Student: The target is protein DpnD from Arcobacteraceae, or possibly one domain of it: MYNQAELSILYELQEVNVKEADIEYILNRVKNRLSEKNVDIELEKIGYPKIFTSDYESQEEYDSLDFE

The starting nanobody is: QVQLQESGGGTVQPGGSLKLSCSAAPEPGVFVYKMGWFRQAPGQEREFVAGINLIDGSTYYADSVKGRFTISRDNAMNAVYLQMNSVKAEDTAVYYCAALVRYREGGVRVTEAYWGQGTQVTVSS

This is the structural model for those sequences.
Amino acid sequence: MYNQAELSILYELQEVNVKEADIEYILNRVKNRLSEKNVDIELEKIGYPKIFTSDYESQEEYDSLDFE
Amino acid sequence: QVQLQESGGGTVQPGGSLKLSCSAAPEPGVFVYKMGWFRQAPGQEREFVAGINLIDGSTYYADSVKGRFTISRDNAMNAVYLQMNSVKAEDTAVYYCAALVRYREGGVRVTEAYWGQGTQVTVSS
């Protein structure tokens, strides 16, 4: 059973048409180290483009504006 | 849509401790990816206190609370907690839980913020 963070990632992977077996593989690979960056690393290893880049590369020192 | 439920507010002595809780109950297809706490004292603007990224667990703190407050999460429940230690008079405020959610509508990612009703924390002798 996927937790809420894993379900969020699963949903994003489905929406960009990552194959179901590849989604299961990726989520297993990032078990206990889940992050959007780590998911992108695993995607690239198996031939998919990165999909979360703008979410973690757009860094501000402190980010209360994310709640707007 | 998501419903936020805050708890744990109350009165505490200076130097004391208090733990705030917030849970999010999102509708199907809506995912909470960040949660945090803001506070507002009378006559003041609402200010950020602490936040956590629910995907990767990264935490963020306002300078005024670093070393004294700790935000944590329960990944199974979309719940966050604010452990307030070494409280000061200036920590007196209404504390608001906030959540950032995302979902897709017509193939487009939508991000929205939701706010709790607030819980009063009062630091008094």

Tutor: The structures and effects on binding here are a model's predictions, presumably sensible guesses, and none is a measurement.

Student: Numbering each chain sequentially, what about the binder mutations D to Y at position 56 and R to Y at 109?

Tutor: They are predicted to be harmful, and the start remains the incumbent. In CDR2, D56 rests against target S35, while R109 in CDR3 forms salt bridges with target E12 and D55. Tyrosine cannot replace that positive charge, a plausible cost, though the candidate has no reliable pose to confirm it.

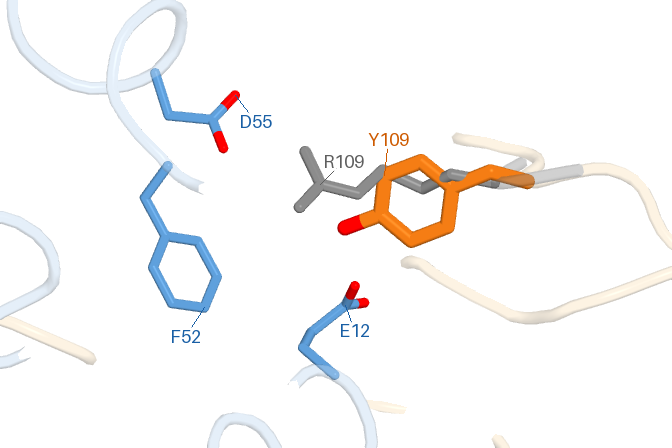
R to Y at 109, overlaid on the earlier pose near target E12, F52 and D55, with the old side chain gray, the new orange and target residues blue. Each close-up shows one of several predicted models, with close polar atoms joined by dashes; some don't hold up in repeat predictions, and the text doesn't count them.

Student: What about K to L at 34 and I to Y at 55?

Tutor: Predicted affinity decreases. Leucine gives up the salt bridge from K34 in CDR1 to target D66, and tyrosine puts a bulky ring where I55 in CDR2 meets target A5, I9 and S35. Either could matter, and the new placement is uncertain.

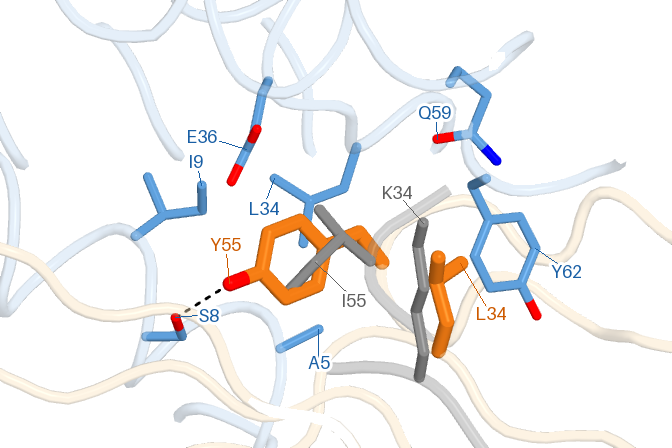
K to L at 34 and I to Y at 55, with target residues including A5, I9 and Y62.

Student: And Y to R at 60, with R to L at 109?

Tutor: That is computed to be unfavorable, with no dependable pose. The incumbent's Y60, in CDR2, lies against target Y62. This candidate loses that aromatic pairing along with the charge facing target E12 and D55.

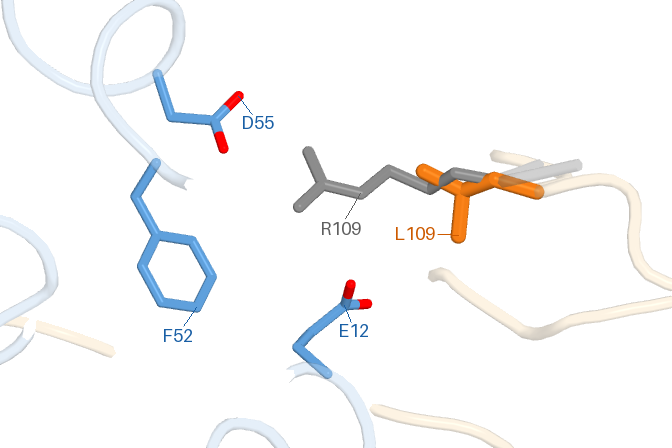
R to L at 109, overlaid on the earlier pose near target E12, F52 and D55.

Student: Suppose F goes to T at 31 and I to F at 55?

Tutor: The pair is predicted to be deleterious. F31 in CDR1 covers target L7, S8 and Y11 in the first helix. Threonine offers less nonpolar surface, and a ring may fit poorly at 55, but the model cannot settle on a binding position.

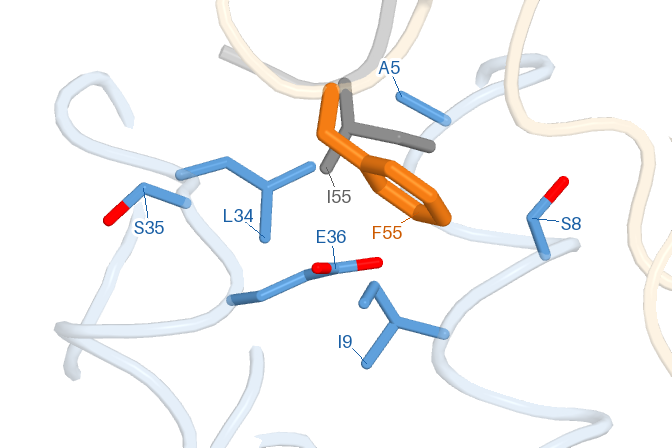
I to F at 55, beside target A5, I9, L34 and S35.

Student: How about Y to S at 60 and L to M at 100?

Tutor: Predicted affinity falls. Serine removes the ring next to target Y62, while methionine is a more flexible substitute for L100, which touches target D66 and F67 from CDR3. The resulting pose is too uncertain to separate their effects.

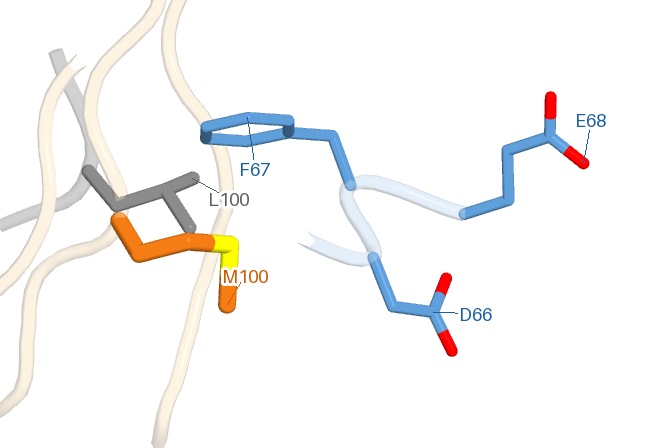
L to M at 100, near target D66, F67 and E68.

Student: What about K to H at 34 and I to H at 55?

Tutor: These are predicted to be harmful. Histidine is mostly uncharged, so it probably suits target D66 less than lysine does, and it is more polar than isoleucine beside target A5 and I9. No trustworthy pose emerges.

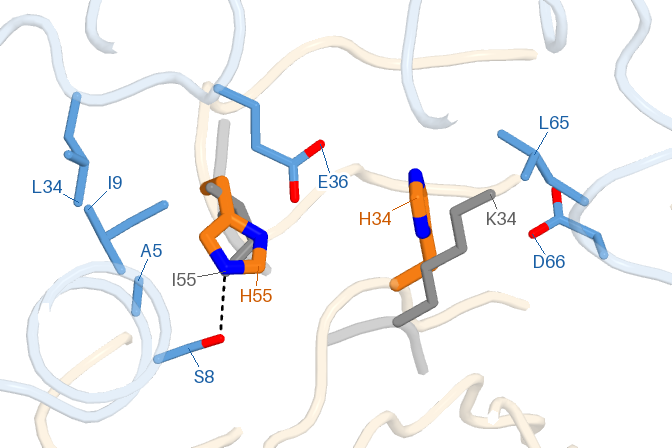
Histidines at 34 and 55, with target residues including I9, L65 and D66.

Student: And Y to K at 33, with V to I at 110?

Tutor: Predicted affinity increases greatly, and this candidate becomes the incumbent with both mutations. Y33 in CDR1 has no consistent target contact, whereas K33 forms salt bridges with target E12 and E36. Position 110 in CDR3 makes no lasting contact either way, and binder N78 loses its hydrogen bond to target Q4. A positive charge between acidic residues is the likelier explanation, although the mutations are not tested apart.

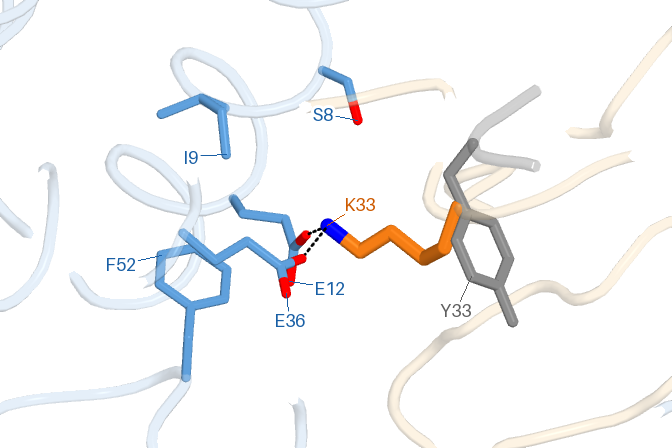
Y to K at 33, near target E12, E36 and F52.

Student: What happens with K to E at 34 and L to G at 54?

Tutor: It is computed to be strongly unfavorable. In the new incumbent, K34 hydrogen-bonds to the backbone of target E61 and rests on L65. Glutamate bonds to target Q59 instead, but sits near the acidic D63, suggesting repulsion. Position 54 in CDR2 only grazes target A5 with either residue. Meanwhile, binder F31 moves from target Y11 to Q4 and A5, and binder I55 leaves target I9 and S35.

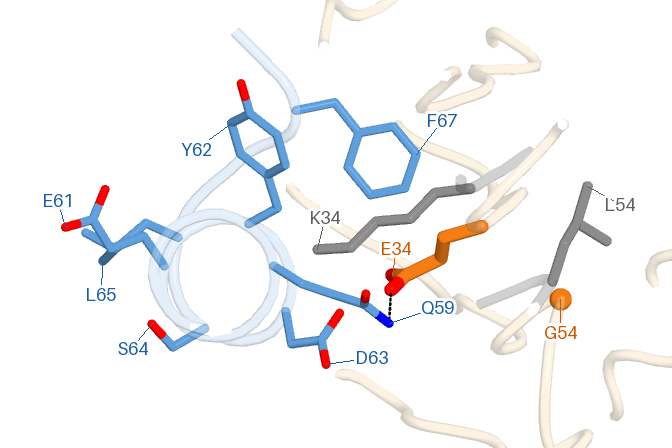
K to E at 34 and L to G at 54, with target residues including Q59, E61, D63 and L65.

Student: And I to T at 55, with Y to W at 60?

Tutor: Predicted affinity drops sharply, and the pose becomes unreliable. Binder I55 now nestles against target I9, L34, S35 and E36, while Y60 only brushes target Y62 and D63. Threonine keeps the branching but is smaller and more polar, perhaps a poor match for I9 and L34. Tryptophan's bulk could also contribute.

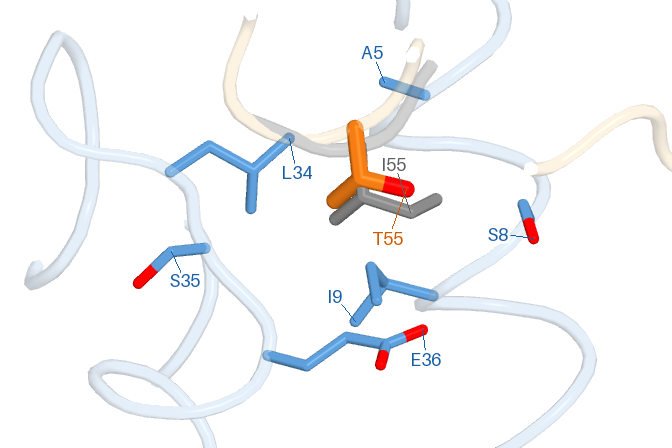
I to T at 55, beside target I9, L34, S35 and E36.

Student: How about N to S at 53 and A to F at 98?

Tutor: They are predicted to be deleterious. In CDR2, serine trades a faint contact with target Y62 for a hydrogen bond to E57. In CDR3, A98 touches target F67, whereas phenylalanine meets Y62 and L65. The binder shifts, gaining polar contacts with target Q4, D55 and E57 but pulling I55 off target I9 and S35. The new contacts apparently do not compensate for the displacement.

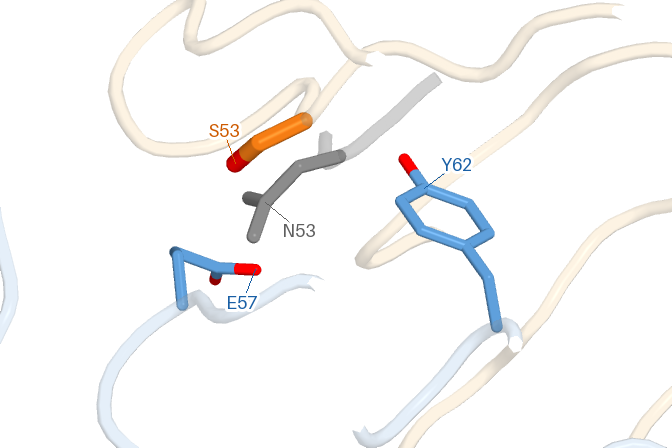
N to S at 53, near target E57 and Y62.

Student: What about L to D at 100 and R to Y at 104?

Tutor: This is predicted to be highly beneficial, and both mutations join the incumbent. In CDR3, R104 forms a salt bridge with target E15. Tyrosine instead hydrogen-bonds to target E12 and lies along E12, E15 and V16, plausibly covering the helix better while satisfying an acid. Binder R109 also gains contact with target F52. Aspartate at 100 touches target F67 just as leucine does, so the contacts leave its contribution unexplained.

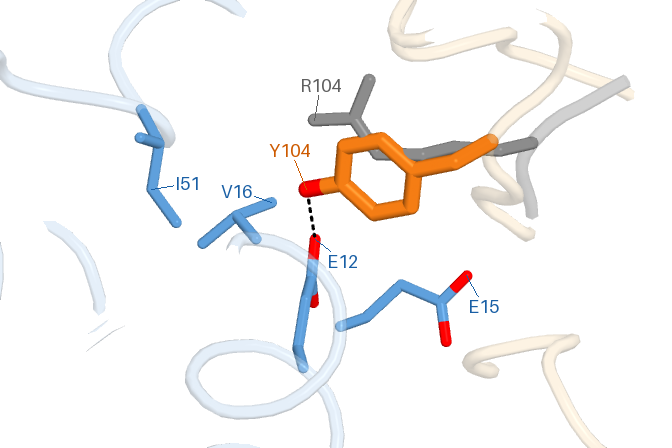
R to Y at 104, beside target E12, E15 and V16.

Student: And D to E at 56, with Y to F at 60?

Tutor: The pair is computed to be very unfavorable. Position 56 keeps its contact with target S35 and no longer crowds the like charge of E36, while F60 reaches target Y62, which Y60 no longer does. Binder R102 gains target E12, E36 and F52, but R109 loses its salt bridge to E12 and I55 loses E36. These exchanges do not clearly explain so large a decline.

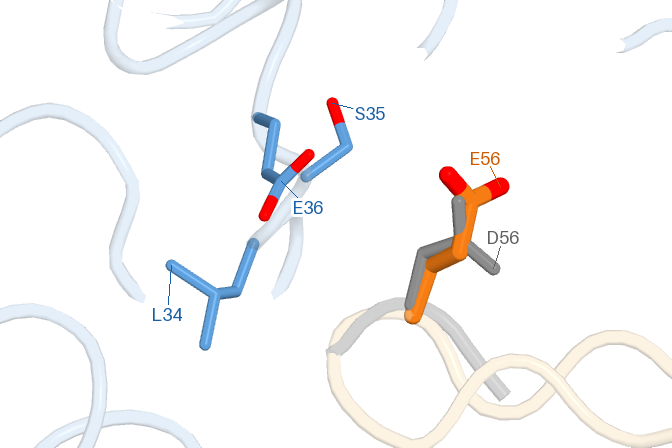
D to E at 56, near target L34, S35 and E36.

Student: Suppose R goes to A at 102 and R to E at 109?

Tutor: Predicted affinity decreases steeply. Both CDR3 arginines form salt bridges with target D55, and R109 also engages target E12 and F52. Removing one charge and reversing the other probably turns attraction into repulsion, though there is no credible pose to inspect.

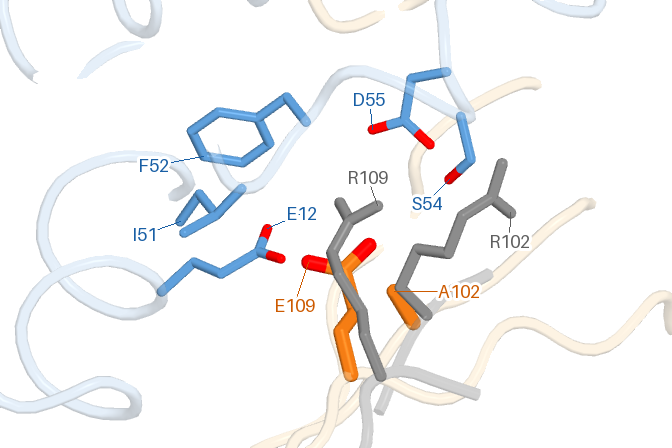
R to A at 102 and R to E at 109, overlaid on the earlier pose near target E12, F52 and D55.

Student: What about G to K at 51 and D to Y at 56?

Tutor: That is predicted to be very harmful. G51 in CDR2 skims target L65, so lysine may lack room. Tyrosine removes a negative charge near target E36 but adds bulk by S35. With the placement unresolved, neither can be singled out.

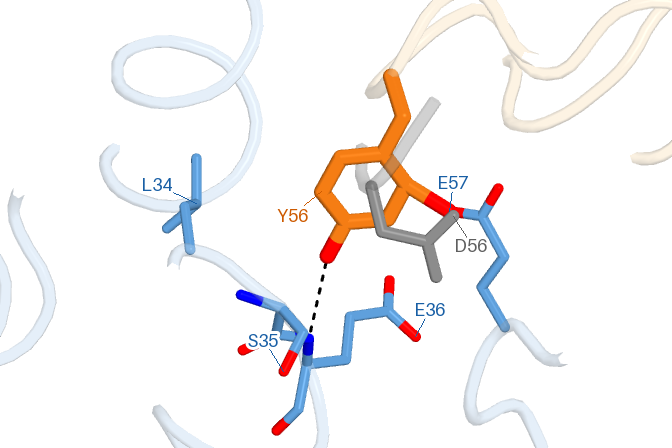
D to Y at 56, near target L34, S35, E36 and E57.

Student: And G to M at 36, with I to E at 55?

Tutor: These are computed to be strongly unfavorable, leaving no convincing pose. Binder G36, at the end of CDR1, sits just within reach of target F67, which methionine might crowd. Glutamate at 55 would face the nonpolar target I9 and L34 and the acidic E36, a likely mismatch.

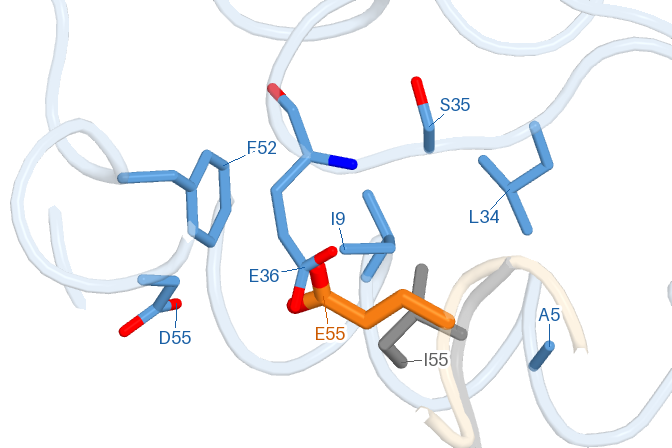
I to E at 55, overlaid on the earlier pose near target I9, L34, S35 and E36.

Student: How about K to Y at 33 and I to F at 55?

Tutor: Predicted affinity is much lower. Restoring tyrosine exchanges the salt bridge to target E12 for a hydrogen bond to D55. Phenylalanine keeps target I9 and E36 but trades L34 and S35 for A5 and S8. Despite new contacts with target E36, Q59 and Y62 elsewhere, binder R109 loses its salt bridge to E12 and its hold on F52. This fits a role for lysine at 33, without isolating it.

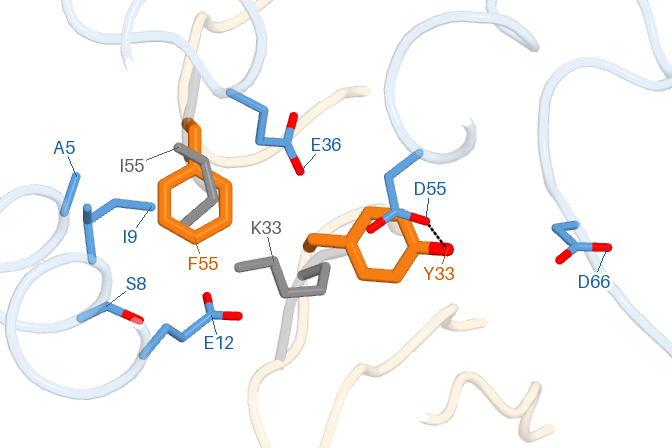
K to Y at 33 and I to F at 55, with target residues including I9, E12, E36 and D55.

Student: Which design comes out best, and what does this target want?

Tutor: The incumbent carrying K33, D100, Y104 and I110 has far higher predicted affinity than the start, and a confidently modelled interface: QVQLQESGGGTVQPGGSLKLSCSAAPEPGVFVKKMGWFRQAPGQEREFVAGINLIDGSTYYADSVKGRFTISRDNAMNAVYLQMNSVKAEDTAVYYCAADVRYYEGGVRITEAYWGQGTQVTVSS

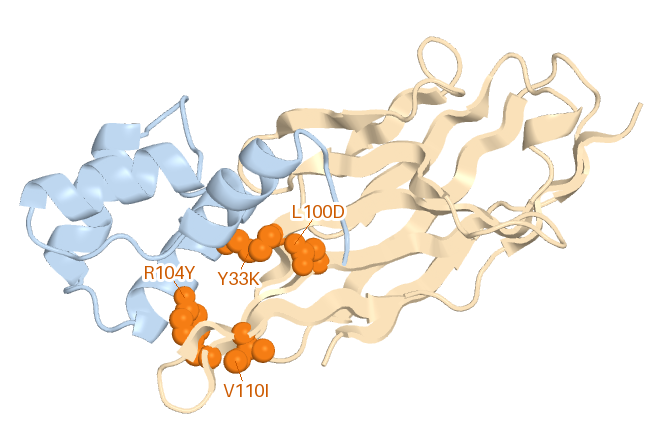
The final complex, with the target pale blue, the binder pale orange and side chains that differ from the start as orange spheres.

Tutor: The predictions favor positive side chains facing the target's acids: K33 and R109 at target E12, and R102 and R109 at target D55. They favor aromatics along the first helix, with binder F31 on target Y11, E12 and E15, and binder Y104 covering E12, E15 and V16 while donating a hydrogen bond. Position 55 seems to need isoleucine's branched, nonpolar shape against target I9 and L34 through E36. Target L65 and F67 are held by binder K34, A98 and D100 and the framework phenylalanines F38 and F48.

The predictions argue against removing those positive charges, putting glutamate at 34, placing rings or polar groups at 55, or enlarging the small residues at 36, 51 and 98. No tested replacement at 56 or 60 appears in an improved candidate either. Since the mutations all come in pairs, each single-position preference remains an inference.